A glutamate on one of the target's helices sits at the heart of this site, with other acidic residues around it and a stretch of loop and strand alongside. The target is a NUDIX domain-containing protein from Candidatus Saccharibacteria, and the binder is a nanobody.

Target sequence: MKPEIESSFIYNKQKILANWYTVTTKSRIPDLPWQQVYAIGNLNGQVPLITSLTCEKEFNLPGGRTEPGETIEQTIAREMIEECNMRVIEWQPLGYQHLTEPDGKQIFQFRVYAKLEKIGKFVNDPGGGVIKNTMVDLSQVNPLIKYGEIGERMVKLAKKYFTDERSCLEK

Starting nanobody: DVQLQASGGGSVQAGGSLRLSCVASQNISSFHKIGWYRQVPGSQRERVALINRGRINYAGSVEGRFTISRDNAKNSIYLQMNNLKPEDSAVYYCRAKGRETYWGQGTQVTVSS

Every structure and outcome here is a model's prediction, and none is an experimental measurement. Residues are numbered sequentially along each chain, without an antibody numbering scheme.

That central glutamate is the target's Glu82. The nanobody initially meets it with salt bridges from Lys33 in CDR1 and Arg95 in CDR3, and a hydrogen bond from framework residue Tyr37. CDR2, meanwhile, lies along the target's Phe122 to Lys132 segment. Each variant is compared with the parent sequence, meaning the best design so far.

## Variant 1: I51K, G54K and I56M

With these three CDR2 mutations, predicted affinity decreases. In the parent, Ile51 packs against the target's Asp125, Gly54 makes a backbone hydrogen bond with that aspartate, and Ile56 pairs backbones with Val123 while resting on Val123 through Asp125. The variant yields no reliable pose, and the blame cannot be assigned to any one mutation.

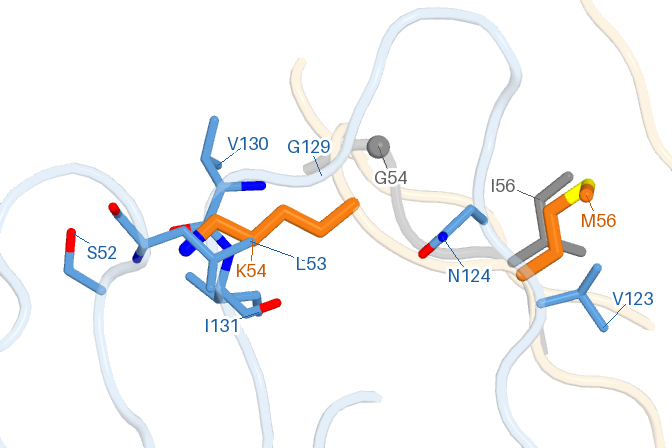
G54K and I56M laid onto the parent's pose near target Val123, Asn124 and Val130, with old side chains gray, new ones orange and target residues blue. In every panel, a dashed line is a polar contact in that particular model; the text goes by what most predictions agree on, which may be fewer bonds.

## Variant 2: N52E, G54V and I56F

This CDR2 combination also comes out behind in the prediction. Asn52 had hydrogen-bonded to the backbone of the target's Glu82, so a glutamate here would bring negative charge toward an acidic helix. The other mutations add bulk where the two backbones meet. Any could contribute, and the model cannot place the variant with confidence.

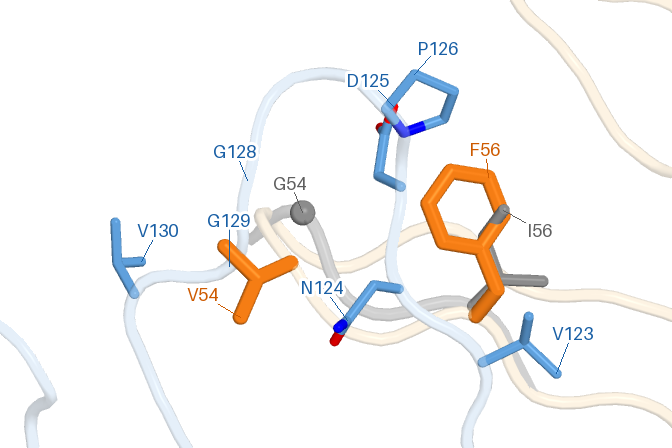
I56F and G54V laid onto the parent's pose beside target Val123, Asp125 and Val130.

## Variant 3: N52S

Serine at CDR2 position 52 is predicted to bind worse. It is polar like asparagine but shorter, so it may fail to reach the backbone of the target's Glu82. No dependable pose emerges to confirm that.

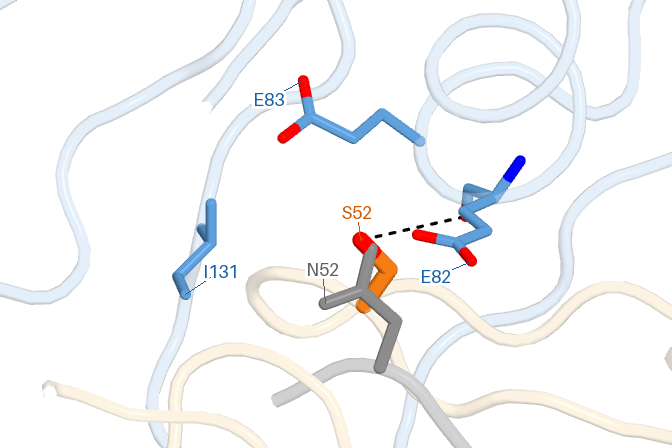
N52S with target Glu82, Glu83 and Ile131.

## Variant 4: R55L

Leucine at CDR2 position 55 is predicted to bind more tightly. Arg55 lay against the target's Phe122, Ile131 and Lys132 and hydrogen-bonded to the Ile131 backbone. Leucine keeps the packing on Phe122 and Lys132, though the hydrogen bond goes, as does the one from the binder's Asn52 to Glu82.

A nonpolar side chain plausibly suits the aromatic ring and the lysine's hydrocarbon stem, and it removes a positive charge near Lys132. R55L joins the parent sequence.

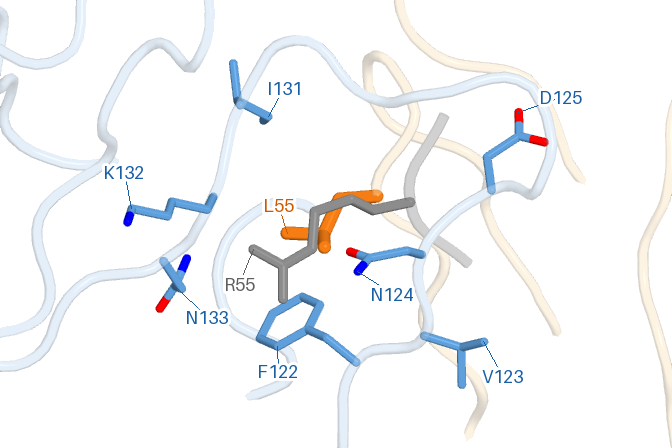
R55L among target Phe122, Ile131 and Lys132.

## Variant 5: R99H

This CDR3 mutation is predicted to be tolerated, with essentially no change. Arg99 only grazes the target's Arg65, and histidine finds no lasting contact, so this side chain seems to contribute little. The binder's Lys97 loses its hydrogen bond to the Arg65 backbone at no evident net cost. The parent keeps Arg99.

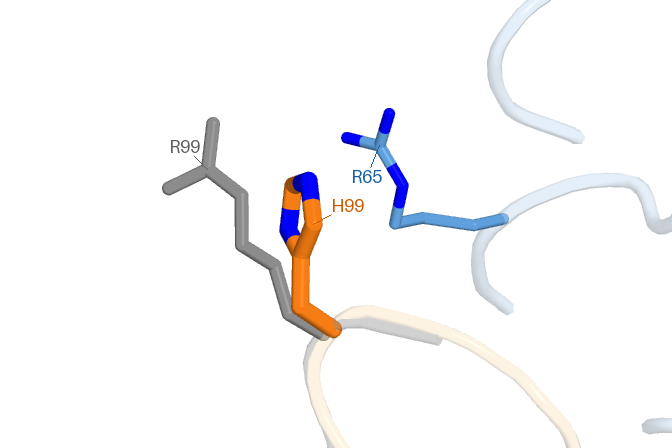
R99H next to target Arg65.

## Variant 6: L55I

Exchanging the binder's Leu55 for its isomer lowers predicted affinity. Leucine rests on the target's Phe122 and Lys132, whereas the isoleucine variant has no trustworthy pose. Isoleucine branches closer to the backbone, which suggests that shape matters here as well as hydrophobicity.

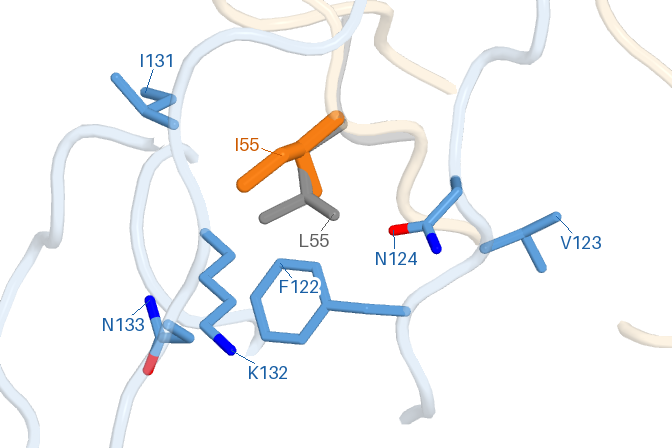
L55I near target Phe122, Ile131 and Lys132.

## Variant 7: L55N

Asparagine at the same position is predicted to bind more weakly. It touches the target's Phe122 and Ile131 and restores the hydrogen bond to the Ile131 backbone, but loses Lys132. Elsewhere in the binder, Asn52 regains its bond to Glu82, while Tyr58 loses one to Asn85 and Lys97 one to Arg65.

Both arginine and asparagine bond to Ile131, and both trail leucine in the predictions. Well-fitted nonpolar packing appears to be worth more, and Leu55 stays.

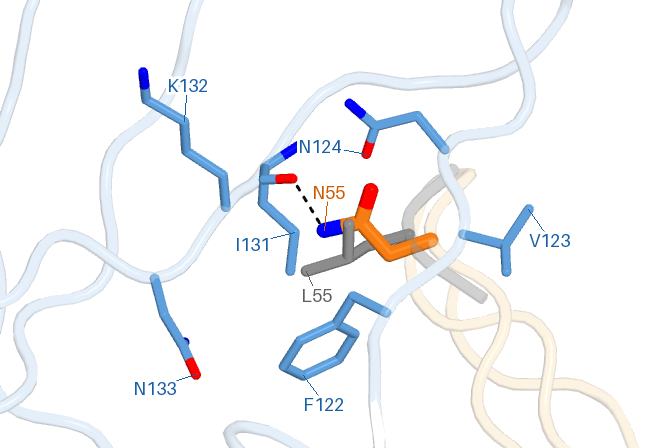
L55N with target Phe122, Ile131 and Lys132.

## Variant 8: N57V

Valine at CDR2 position 57 is predicted to be severely damaging. Asn57 hydrogen-bonds to the backbone of the target's Glu82 and sits against Asn85 and Phe122. A branched, nonpolar side chain may fit poorly in this partly polar niche, although no convincing pose is available to show it.

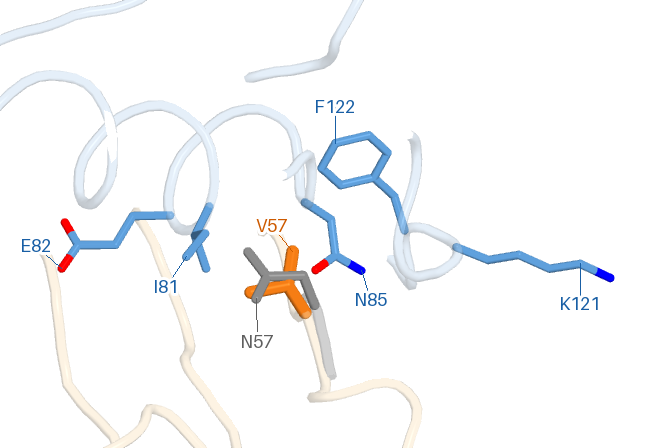
N57V beside target Glu82, Asn85 and Phe122.

## Variant 9: G54L

Predicted affinity decreases sharply when CDR2's Gly54 becomes leucine. Glycine pairs its backbone with that of the target's Asp125, while the variant cannot be placed reliably. Having no side chain, glycine can approach closely and adopt unusual backbone angles, and either property could matter here.

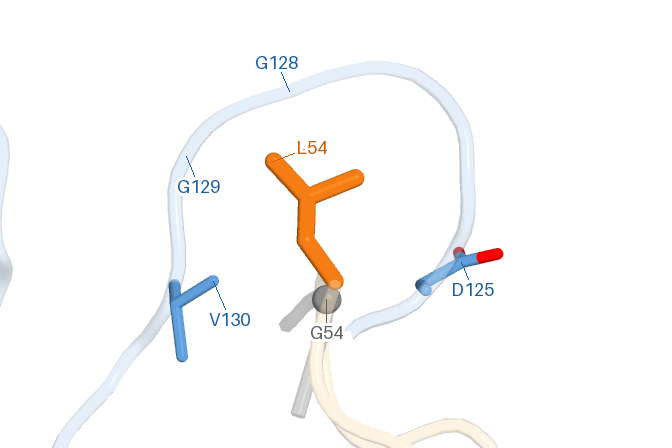
G54L near target Asp125, Gly128, Gly129 and Val130.

## Variant 10: L50N

This CDR2 mutation comes out far behind in the prediction. Leu50 packs against the target's Glu82, and with asparagine the pose becomes uncertain. Even a charged residue has a hydrocarbon stem, and leucine may supply the nonpolar surface that this glutamate lies on.

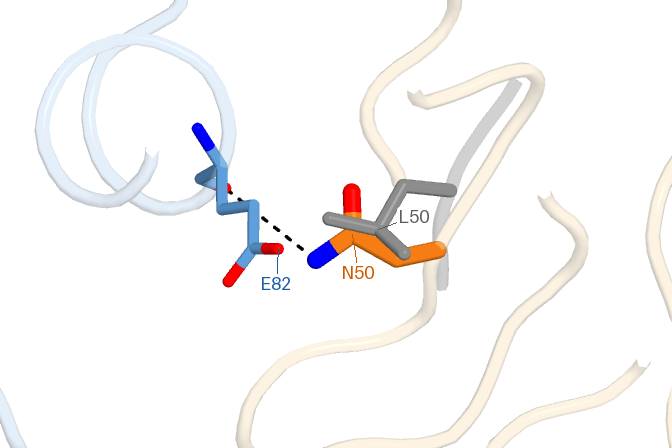
L50N next to target Glu82.

## Variant 11: K97R

Arginine at CDR3 position 97 is predicted to be advantageous. Lys97 formed salt bridges with the target's Glu67 and Glu79. Arginine keeps Glu79, trades Glu67 for Glu82, and packs against Arg65 while retaining the hydrogen bond to its backbone. The binder's Ile56 also picks up contact with Asn124.

The longer reach and broad charged tip of arginine probably suit the helix's glutamates, even though the target's like-charged Arg78 remains close. K97R is carried forward.

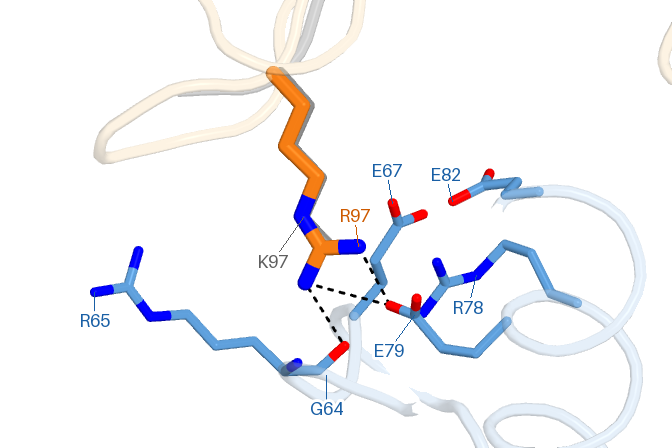
K97R among target Arg65, Glu67, Arg78, Glu79 and Glu82.

## Variant 12: T101S

Serine at CDR3 position 101 is predicted to bind worse. Thr101 both hydrogen-bonds to and packs against the target's Glu67, but serine, a methyl group smaller, holds no stable contact. The binder's Tyr37 also loses its bond to Glu82, and Lys33 its packing on Glu82 and Glu83, although Asn52 recovers its hydrogen bond. In this background, the methyl may help steady the interface.

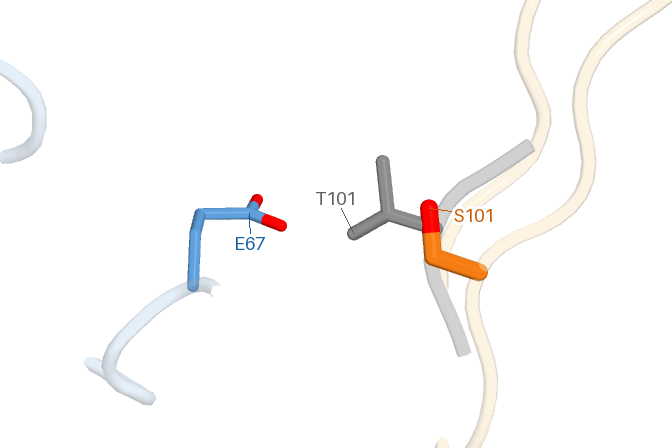
T101S beside target Glu67.

## Variant 13: N57S, R99D and T101S

With one mutation in CDR2 and two in CDR3, predicted affinity increases. Ser57 still sits against the target's Asn85 and Phe122. It gives up the hydrogen bond to the Glu82 backbone, while the binder's Asn52 regains its own. Asp99 makes a backbone hydrogen bond to Arg65 and removes a like charge from its vicinity. Ser101 this time keeps the hydrogen bond to Glu67.

These changes outweigh the loss of Lys33 packing on Glu83, Ile56 packing on Asn124 and the Tyr58 bond to Asn85. No single mutation can take the credit, and T101S alone was unfavorable, so context evidently matters. All three enter the parent sequence.

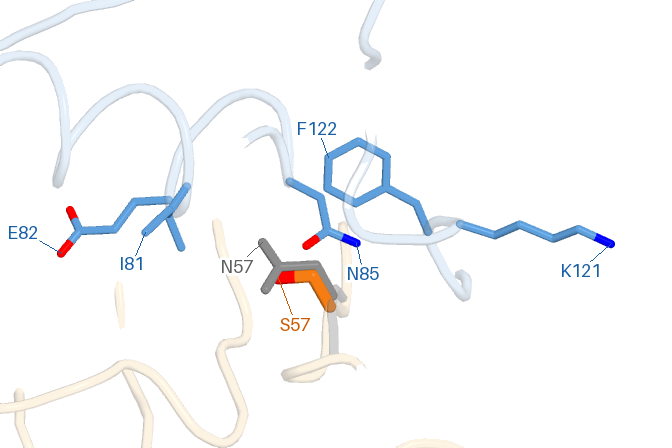
N57S with target Glu82, Asn85 and Phe122.

## Variant 14: R53F

Phenylalanine at CDR2 position 53 is predicted to bind much more weakly. It preserves arginine's backbone pairing with the target's Val130 and its packing on Val130 and Ile131, but cannot replace the salt bridge that Arg53 makes with Glu83 in this parent. The binder's Arg47 also loses a hydrogen bond to Ile81, and Leu55 its contact with Lys132. The positive charge is probably what is missed most.

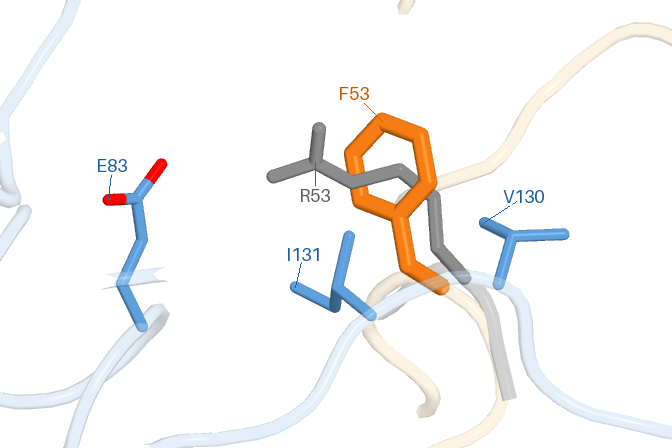
R53F near target Glu83, Val130 and Ile131.

## Variant 15: L55R, S57N and R97Q

Together these mutations are predicted to be highly damaging, and no credible pose results. Two return CDR2 residues to their starting identities, replacing Leu55 against the target's Phe122, Ile131 and Lys132, and Ser57 against Asn85 and Phe122. The third removes the CDR3 charge that pairs with Glu79 and Glu82. Losing those salt bridges is a plausible cause, but the effects cannot be separated.

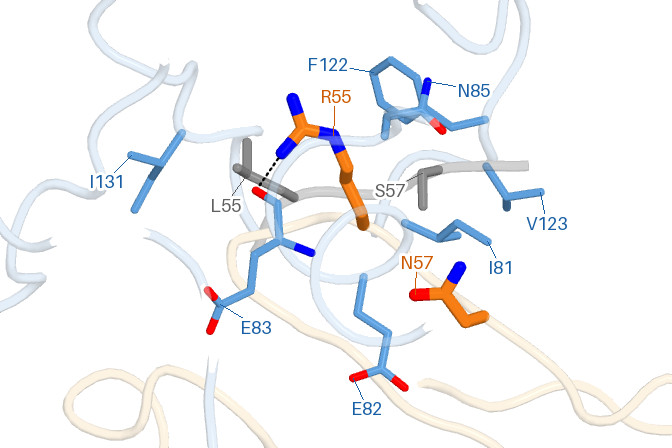
L55R and S57N with target Glu82, Asn85, Phe122 and Ile131.

## Variant 16: G54H

Histidine at CDR2 position 54 comes out far behind in the prediction. It leans on the target's Ile131, and glycine's backbone bond to Asp125 disappears. Neighboring Arg53 loses both its Glu83 salt bridge and its pairing with Val130, and Arg47 loses its bond to Ile81. As with leucine, adding a side chain seems to upset the loop's close fit.

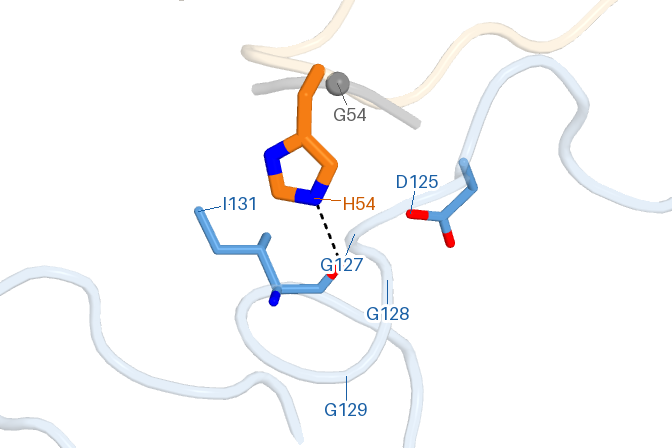
G54H near target Asp125, Gly129 and Ile131.

## What the target wants

The best design overall is variant 13, which carries R55L, N57S, K97R, R99D and T101S. It is predicted to bind far better than the starting nanobody, with moderate confidence in the modelled interface.

Final nanobody: DVQLQASGGGSVQAGGSLRLSCVASQNISSFHKIGWYRQVPGSQRERVALINRGLISYAGSVEGRFTISRDNAKNSIYLQMNNLKPEDSAVYYCRARGDESYWGQGTQVTVSS

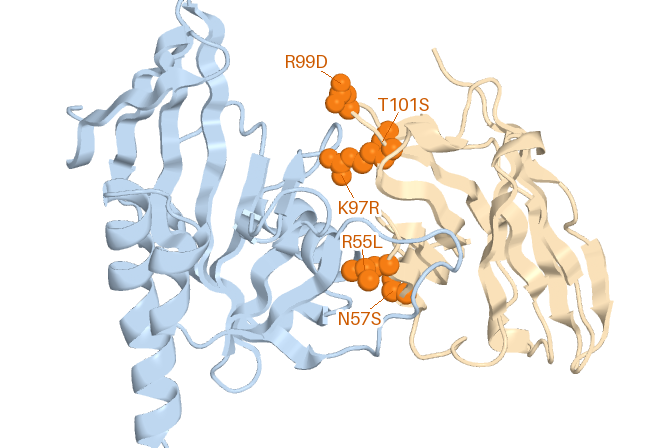
The final complex, with the target pale blue, the binder pale orange and side chains that differ from the start shown as orange spheres.

The predictions favor positive charge facing the target's Glu79, Glu82 and Glu83, especially arginine at binder positions 53 and 97. Lys33, Arg95 and Tyr37 also engage this acidic patch, though they were never varied. Around Glu82, the preferred residues are Leu50 for packing and Asn52 for hydrogen bonding, with a small polar residue at 57.

Along the target's loop and strand, the predictions favor close backbone pairing from positions 53, 54 and 56, with glycine at 54 and leucine at 55 against Phe122 and Lys132. Position 99 looks more permissive, while serine at 101 succeeds only alongside other mutations. The changes to avoid are added bulk at 54, isoleucine or a polar residue at 55, valine at 57, asparagine at 50, serine at 52, and loss of the charges that meet the helix.